# Side-chain requirements for a nanobody against ribosomal protein uS7

A protein surface that mixes polar and nonpolar groups poses a double problem: a binder must cover the nonpolar side chains closely while replacing the hydrogen bonds that buried polar groups once made with water. The site considered here, formed by strands, helices and loops of the bacterial small ribosomal subunit protein uS7A/uS7B, is such a surface.

Target sequence: MVKKYCAEKIVYGALDRIKEKSGNEPLGIFKDALDKVKPQVEVRSRRVGGATYQVPMEVRSSRSQALAIRWLIDASRKRNENTMVERLSNELMDAASNRGSAIKKREDTHKMADANKAFAHYRW

Starting nanobody sequence: QLQLVESGGGLVQAGGSMRLSCAASGSFTNDLAGWHRQAPGKQRELVAAIPGDVPKYDDSVKGRFTISRDNTKNTVYLQMNSLKVEDTAVYYCYRIDLSPPNYLYWGQGTQVTVSS

Predicted structure:
Amino acid sequence: MVKKYCAEKIVYGALDRIKEKSGNEPLGIFKDALDKVKPQVEVRSRRVGGATYQVPMEVRSSRSQALAIRWLIDASRKRNENTMVERLSNELMDAASNRGSAIKKREDTHKMADANKAFAHYRW
Amino acid sequence: QLQLVESGGGLVQAGGSMRLSCAASGSFTNDLAGWHRQAPGKQRELVAAIPGDVPKYDDSVKGRFTISRDNTKNTVYLQMNSLKVEDTAVYYCYRIDLSPPNYLYWGQGTQVTVSS
Repeated sequence: MVKKYCAEKIVYGALDRIKEKSGNEPLGIFKDALDKVKPQVEVRSRRVGGATYQVPMEVRSSRSQALAIRWLIDASRKRNENTMVERLSNELMDAASNRGSAIKKREDTHKMADANKAFAHYRW
Repeated sequence: QLQLVESGGGLVQAGGSMRLSCAASGSFTNDLAGWHRQAPGKQRELVAAIPGDVPKYDDSVKGRFTISRDNTKNTVYLQMNSLKVEDTAVYYCYRIDLSPPNYLYWGQGTQVTVSS
């Protein structure tokens, strides 16, 4: 109850702050941020013949959204602003502009998959 | 901050041999290591990898190149024999720390030039 209530207040507060700071429609900014943070590919570990490989895997739509939300929250928590409302709103606005730590996480995830593209034949 | 330093590159005549080294400034408990190369105007491509102790090679280098590692020196080697002009590229070593959160490290690259 308290945890769910606090999360809802933080999200609505972040949306209000986005409208105040950017002048743009906050749900549009939120959707843009999610779309830009969603990964298309990631690596998964697979053991084959006694060795462990990092295997590129396409990310299903539902998982890509879950990862994007997780990464935005994680990035927000690591920011230096005083309140979670400020942290989340700033991270969302940065992500919508293709910046920020959540975007960097998606980029690093794609770079890891690209570095292991030779092992794509181990997909399952 | 972990760093990878390649060495051993340079100029060699076709048919010759060369050994590349990649030294890490720190140790890994569990990692995947390997080499990519990037020829002029081409995309970076895998040459060889050694996940655990099981070498894997691109078809273009099988039988000519051998990847190995010396864990006491935190160093990965690529022995290149019977070199061809088409092996000319910048060679990059890489290592993936398989301990979470799975960091990927690249070396700075070393030029290998094979002349006819």

All structures and outcomes below are computed predictions, and real binding may differ. Residues are numbered sequentially along each chain, not by an antibody scheme. Each variant is made from and compared with the working design, the best sequence up to that point. Changes are always in the nanobody, and target residues are labelled as such. The starting design has no reliably modelled position on the target.

## 1. Position 51

Isoleucine in place of Pro51, in CDR2, is predicted to diminish binding. The change exchanges a ring that restrains the backbone for a larger, branched side chain. Neither sequence docks with confidence, so contacts cannot explain the loss, and proline stays.

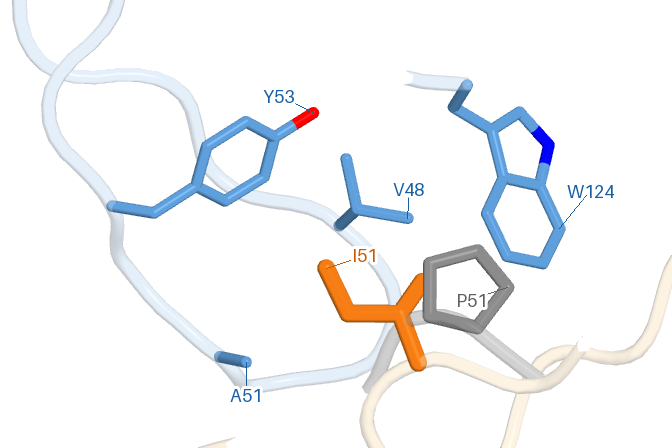
Isoleucine (orange) in place of Pro51 (gray), with the old binder laid onto the new pose near target Val48, Ala51, Tyr53 and Trp124 (blue). The close-ups each come from a single predicted structure, whose polar contacts are dashed; the description keeps to bonds found in a majority of the models.

## 2. Position 56

With isoleucine in place of Lys56, also in CDR2, predicted affinity falls. A flexible, positively charged side chain becomes a shorter hydrocarbon, but the binding mode remains unresolved and offers no structural reason. The change is dropped.

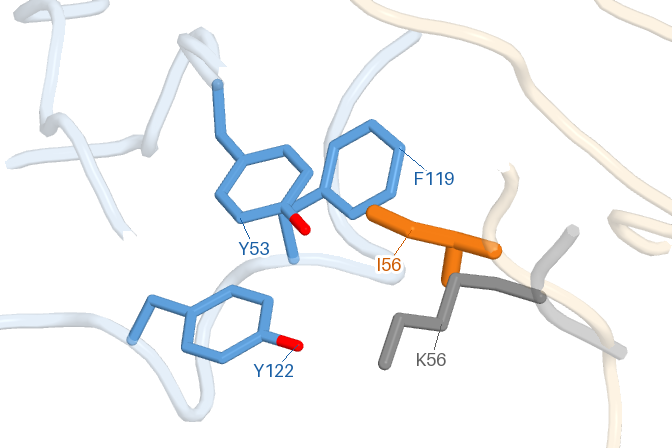
Isoleucine in place of Lys56, with target Tyr53, Phe119 and Tyr122.

## 3. Positions 96 and 104

The variant with glutamate in place of Ile96 and phenylalanine in place of Leu104 scores below the working design. CDR3 acquires a negative charge and an aromatic ring without settling on the target. The two effects cannot be separated, and neither change is kept.

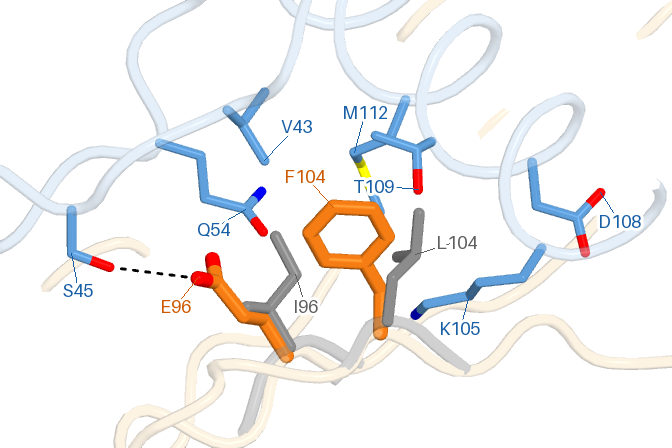
Glutamate in place of Ile96 and phenylalanine in place of Leu104, with the old binder laid onto the new pose near target Gln54, Lys105, Asp108 and Met112.

## 4. Positions 54 and 96

Isoleucine in place of Val54, together with alanine in place of Ile96, gives a predicted loss. One nonpolar side chain grows in CDR2 while another shrinks in CDR3. The placement is still uncertain, leaving the cause open, and the starting sequence remains the working design.

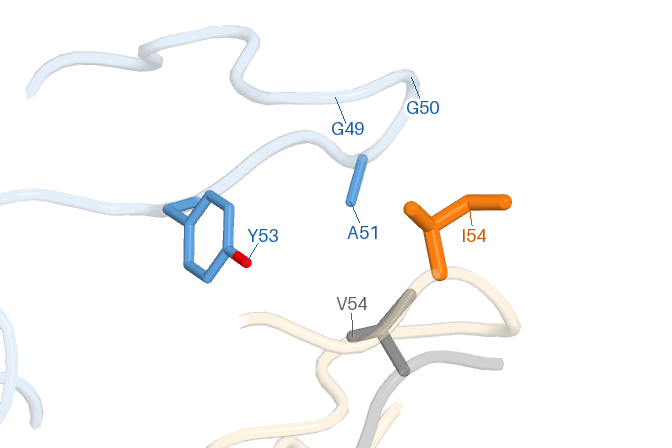
Isoleucine in place of Val54, with target Gly49, Gly50, Ala51 and Tyr53.

## 5. Positions 32 and 102

Serine in place of Leu32 and arginine in place of Asn102 are together predicted to boost binding greatly. The nanobody now adopts a defined pose. In CDR3, Arg102 hydrogen-bonds to target strand residues Ser45 and Gln54 and lies against Met112 on a target helix. Arginine suits such a junction, since its guanidinium group donates hydrogen bonds at the end of a chain that can cover nonpolar surface.

Ser32, in CDR1, makes no persistent contact with the target. The contacts thus point toward arginine, but removing leucine could help indirectly, and the gain belongs to the pair. Both changes enter the working design.

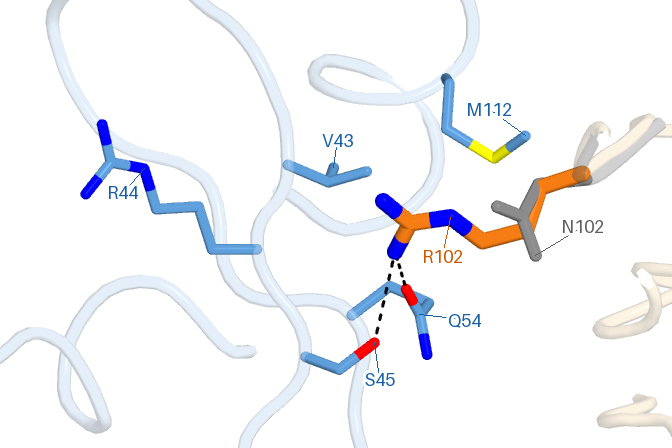
Arginine in place of Asn102, with target Val43, Arg44, Ser45, Gln54 and Met112.

## 6. Positions 54 and 96

With tyrosine in place of both Val54 and Ile96, predicted affinity falls sharply. In the working design, Val54 rests on target Ala51 and Ile96 on target Met112, whereas the variant has no dependable pose. A phenolic ring may be too bulky for either location or both. The aliphatic residues are retained.

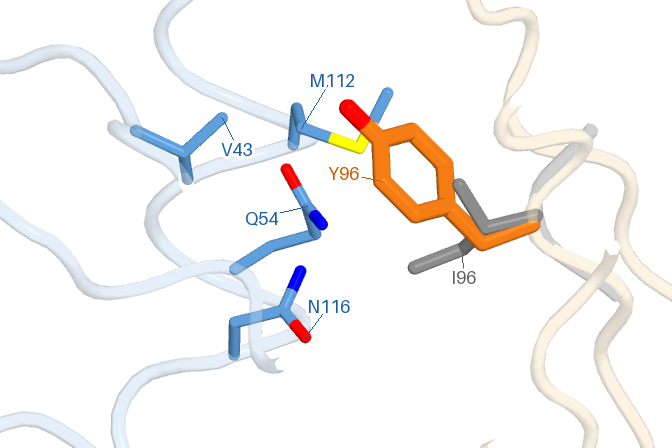
Tyrosine in place of Ile96, laid onto the earlier design's pose beside target Val43, Gln54, Met112 and Asn116.

## 7. Positions 96 and 98

For methionine in place of Ile96 and threonine in place of Leu98, the predicted effect is negative. Met96 preserves the contact with target Met112 and also reaches target Gln54, which Thr98 touches as leucine did. The contacts alone do not explain the loss, although methionine's flexibility or threonine's smaller nonpolar surface could contribute. The pair is set aside.

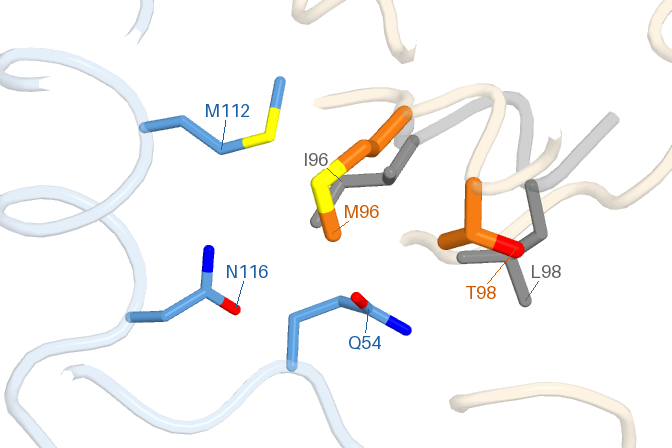
Methionine in place of Ile96 and threonine in place of Leu98, with target Gln54, Met112 and Asn116.

## 8. Position 96

Leucine in place of Ile96 produces a large predicted loss. Isoleucine sits against target Met112, but with its isomer the complex is no longer modelled confidently. Because size and hydrophobicity hardly differ, shape is the likely cause: branching next to the backbone may help the side chain fit or hold CDR3 in position. Isoleucine stays.

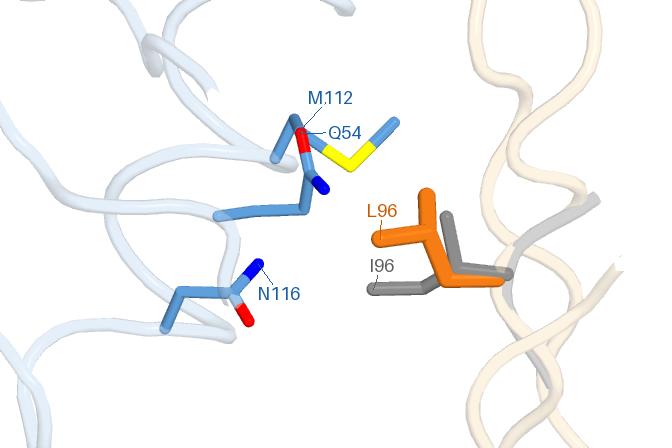
Leucine in place of Ile96, overlaid on the earlier design's pose with target Gln54, Met112 and Asn116.

## 9. Position 102

Tyrosine in place of Arg102 scores far below the working design. Arginine's hydrogen bonds to target Ser45 and Gln54 and its contact with target Met112 give way to an uncertain arrangement. A rigid ring bearing one hydroxyl probably cannot reproduce that geometry. This isolated change supports a major role for Arg102, which is kept.

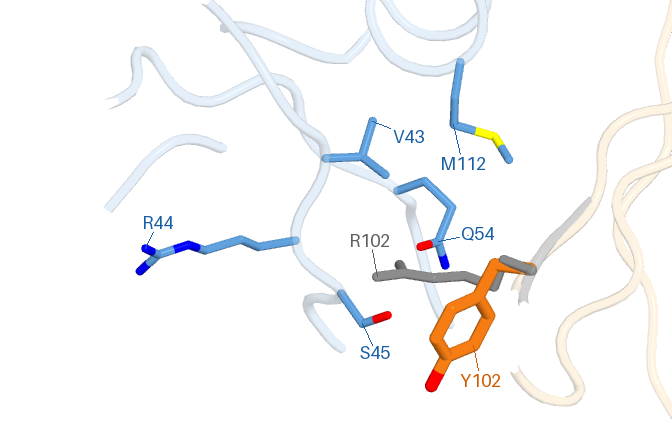
Tyrosine in place of Arg102, laid onto the earlier design's pose near target Ser45, Gln54 and Met112.

## 10. Position 51

Valine in place of Pro51 leaves predicted affinity about the same. Like proline, valine contacts target Ala51 and Tyr53, although nanobody Val54 loses its own contact with target Ala51. A compact nonpolar residue of similar size appears sufficient here. With no clear gain, the working design keeps proline.

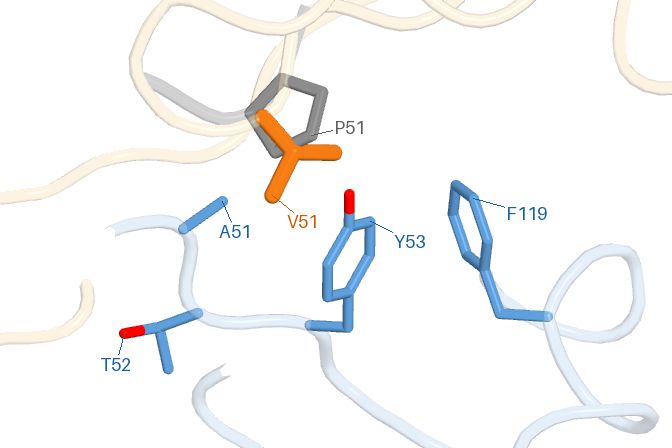
Valine in place of Pro51, with target Ala51, Thr52, Tyr53 and Phe119.

## 11. Positions 96 and 102

Leucine in place of Ile96, combined with glutamate in place of Arg102, is predicted to diminish binding severely. Both original residues meet target Met112, and without them no convincing pose emerges. Glutamate is shorter than arginine and its carboxylate cannot donate hydrogen bonds. However, Leu96 alone already causes a large predicted loss, so glutamate's share is unknown. Neither is adopted.

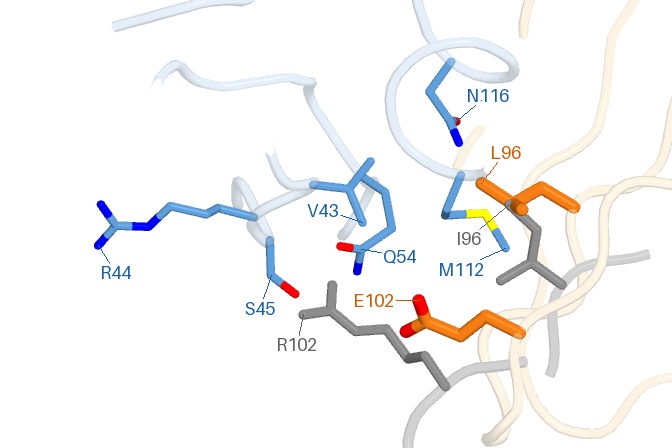
Leucine in place of Ile96 and glutamate in place of Arg102, with target Ser45, Gln54, Met112 and Asn116.

## 12. Position 96

With aspartate in place of Ile96, the predicted effect is strongly negative. The nonpolar partner of target Met112 is removed, and the docking becomes unreliable. A carboxylate is costly to take out of water, and methionine would presumably offer little in return. The working design is unchanged.

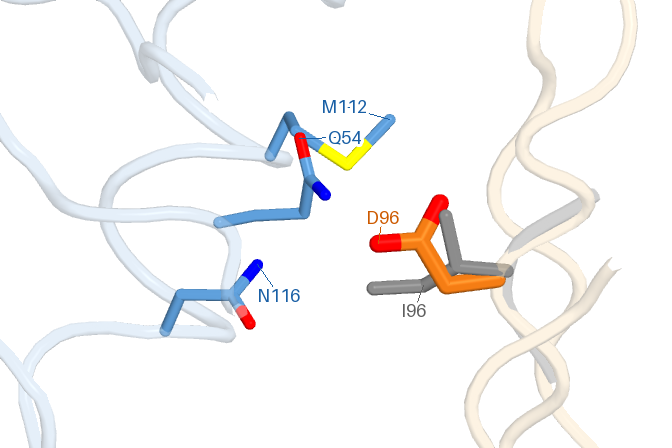
Aspartate in place of Ile96, superposed on the earlier design's pose with target Gln54, Met112 and Asn116.

## 13. Position 51

Leucine in place of Pro51 brings a steep fall in predicted affinity. Proline fits against target Ala51 and Tyr53, while the variant cannot be placed with confidence. Since valine is tolerated and isoleucine is unfavorable in the starting background, space here seems limited to a compact side chain. Proline is retained.

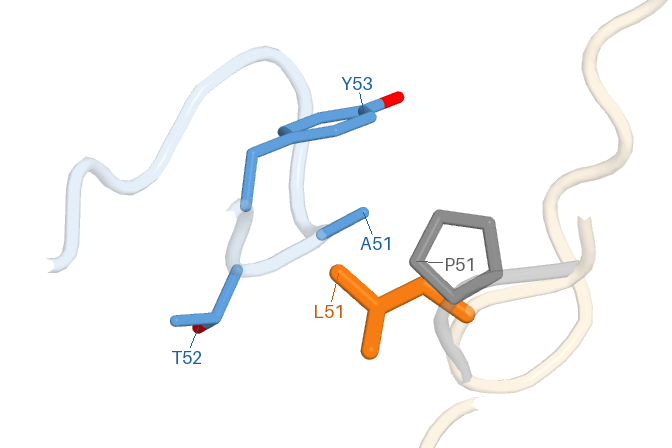
Leucine in place of Pro51, laid onto the earlier design's pose beside target Ala51, Thr52 and Tyr53.

## 14. Position 56

Tyrosine in place of Lys56 yields a predicted gain. Lysine lies against target Tyr53, whereas tyrosine instead engages target Phe119, in a loop, and His121, in a helix. Its broad, flat ring plausibly complements these aromatic side chains. The earlier loss with isoleucine suggests that hydrophobicity alone is insufficient, though that comparison lacks a defined pose. Tyr56 joins Ser32 and Arg102 in the working design.

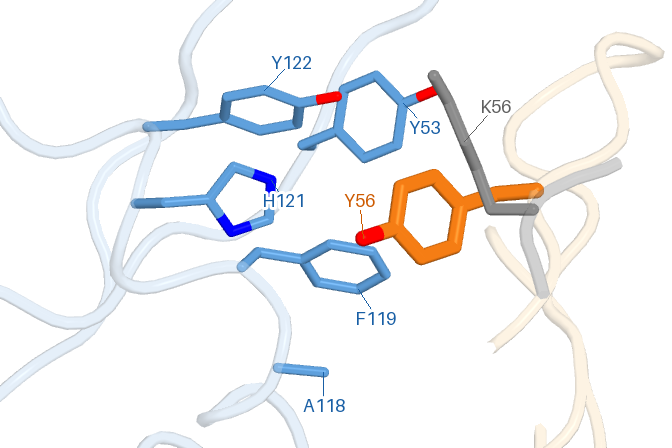
Tyrosine in place of Lys56, with target Tyr53, Ala118, Phe119, His121 and Tyr122.

## 15. Position 49

Threonine in place of Ala49, in CDR2, scores below the working design. Alanine only grazes target Phe119, and threonine makes fuller contact. More contact need not be favorable: the branched side chain may crowd the ring or bury a hydroxyl without a partner. Alanine stays.

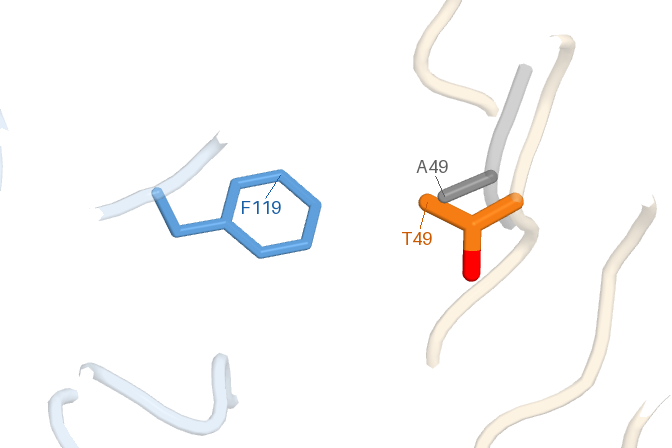
Threonine in place of Ala49, with target Phe119.

## 16. Position 98

With glutamine in place of Leu98, predicted affinity falls substantially. Leucine's packing against target Gln54 is replaced by a hydrogen bond to the same residue, and nanobody Leu104 gains a contact with target Ala115. These apparent additions do not account for the result. Possibly the hydrogen bond fails to repay the loss of nonpolar contact and the cost of desolvating an amide. Leucine is kept.

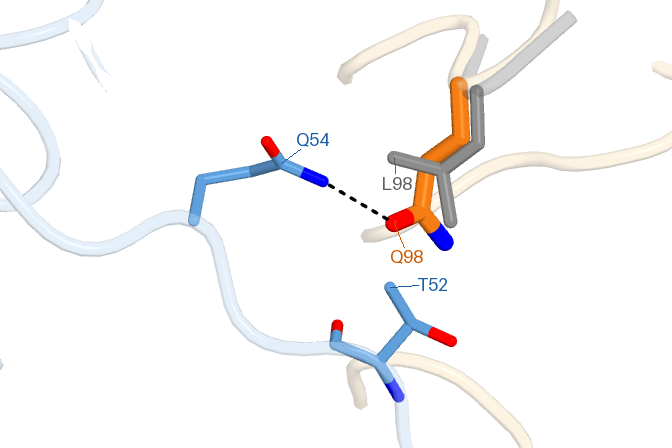
Glutamine in place of Leu98, with target Thr52 and Gln54.

## 17. Positions 96 and 102

Phenylalanine in place of Ile96 and glutamine in place of Arg102 give a large predicted loss. The arrangement around target Met112, Ser45 and Gln54 is no longer resolved. Phenylalanine may be too wide, and glutamine too short to match arginine's hydrogen bonds, but neither effect is isolated. Both changes are discarded.

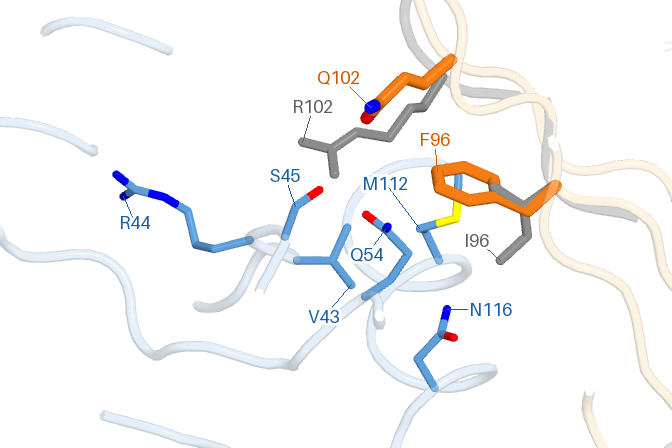
Phenylalanine in place of Ile96 and glutamine in place of Arg102, overlaid on the earlier design's pose with target Ser45, Gln54, Met112 and Asn116.

## 18. Positions 51 and 102

The variant with isoleucine in place of Pro51 and serine in place of Arg102 scores far below the working design. Its orientation on the target is uncertain. Isoleucine may crowd target Ala51 and Tyr53, while serine probably cannot span target Ser45, Gln54 and Met112. Either or both could be responsible, and neither is carried forward.

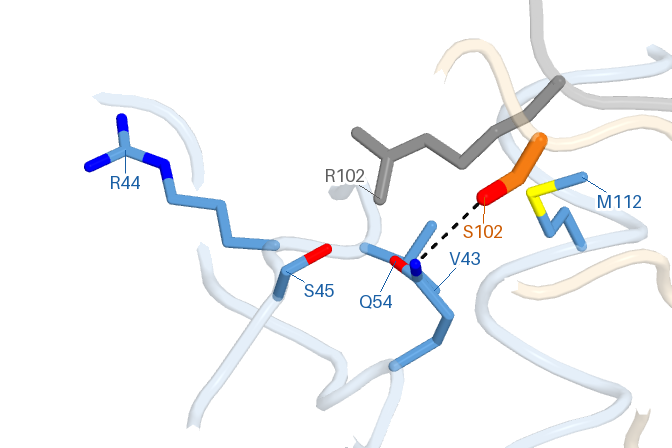
Serine in place of Arg102, with target Val43, Arg44, Ser45, Gln54 and Met112.

## The resulting design and its interface

The best design overall is variant 14, which carries Ser32, Tyr56 and Arg102. It scores far above the starting sequence, and its interface is predicted with moderate confidence.

Final nanobody sequence: QLQLVESGGGLVQAGGSMRLSCAASGSFTNDSAGWHRQAPGKQRELVAAIPGDVPYYDDSVKGRFTISRDNTKNTVYLQMNSLKVEDTAVYYCYRIDLSPPRYLYWGQGTQVTVSS

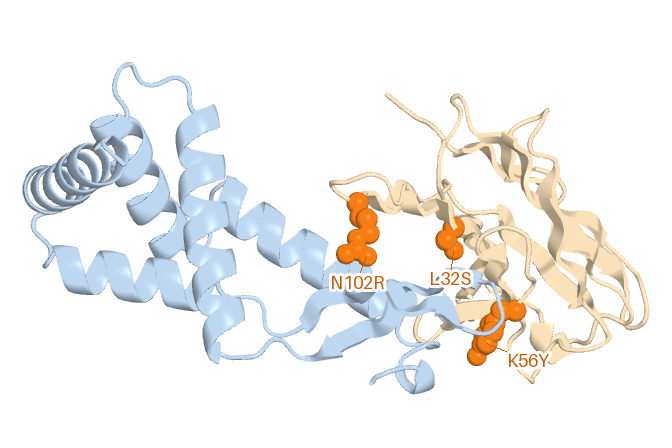
The whole final complex, with the target in pale blue, the nanobody in pale orange and the side chains that differ from the start as orange spheres.

Several unchanged residues complete the modelled interface. In the framework, His36 contacts target Ala115 and hydrogen-bonds to its backbone, Trp106 rests on the same alanine, and Leu46 covers target Ala118 and Phe119. In CDR3, Leu104 adds to the packing around target Met112.

The predictions favor a CDR3 that combines polar reach with closely fitted nonpolar side chains: arginine at 102 to hydrogen-bond with target Ser45 and Gln54, isoleucine at 96 against target Met112, and leucine at 98 against target Gln54. In CDR2, they favor compact proline or valine at 51 beside target Ala51 and Tyr53, a small alanine at 49, and aromatic tyrosine at 56 against target Phe119 and His121. They disfavor replacing Arg102, altering the branching or adding negative charge at 96, enlarging position 51 beyond valine, and introducing threonine at 49 or glutamine at 98, even where these appear to add contact.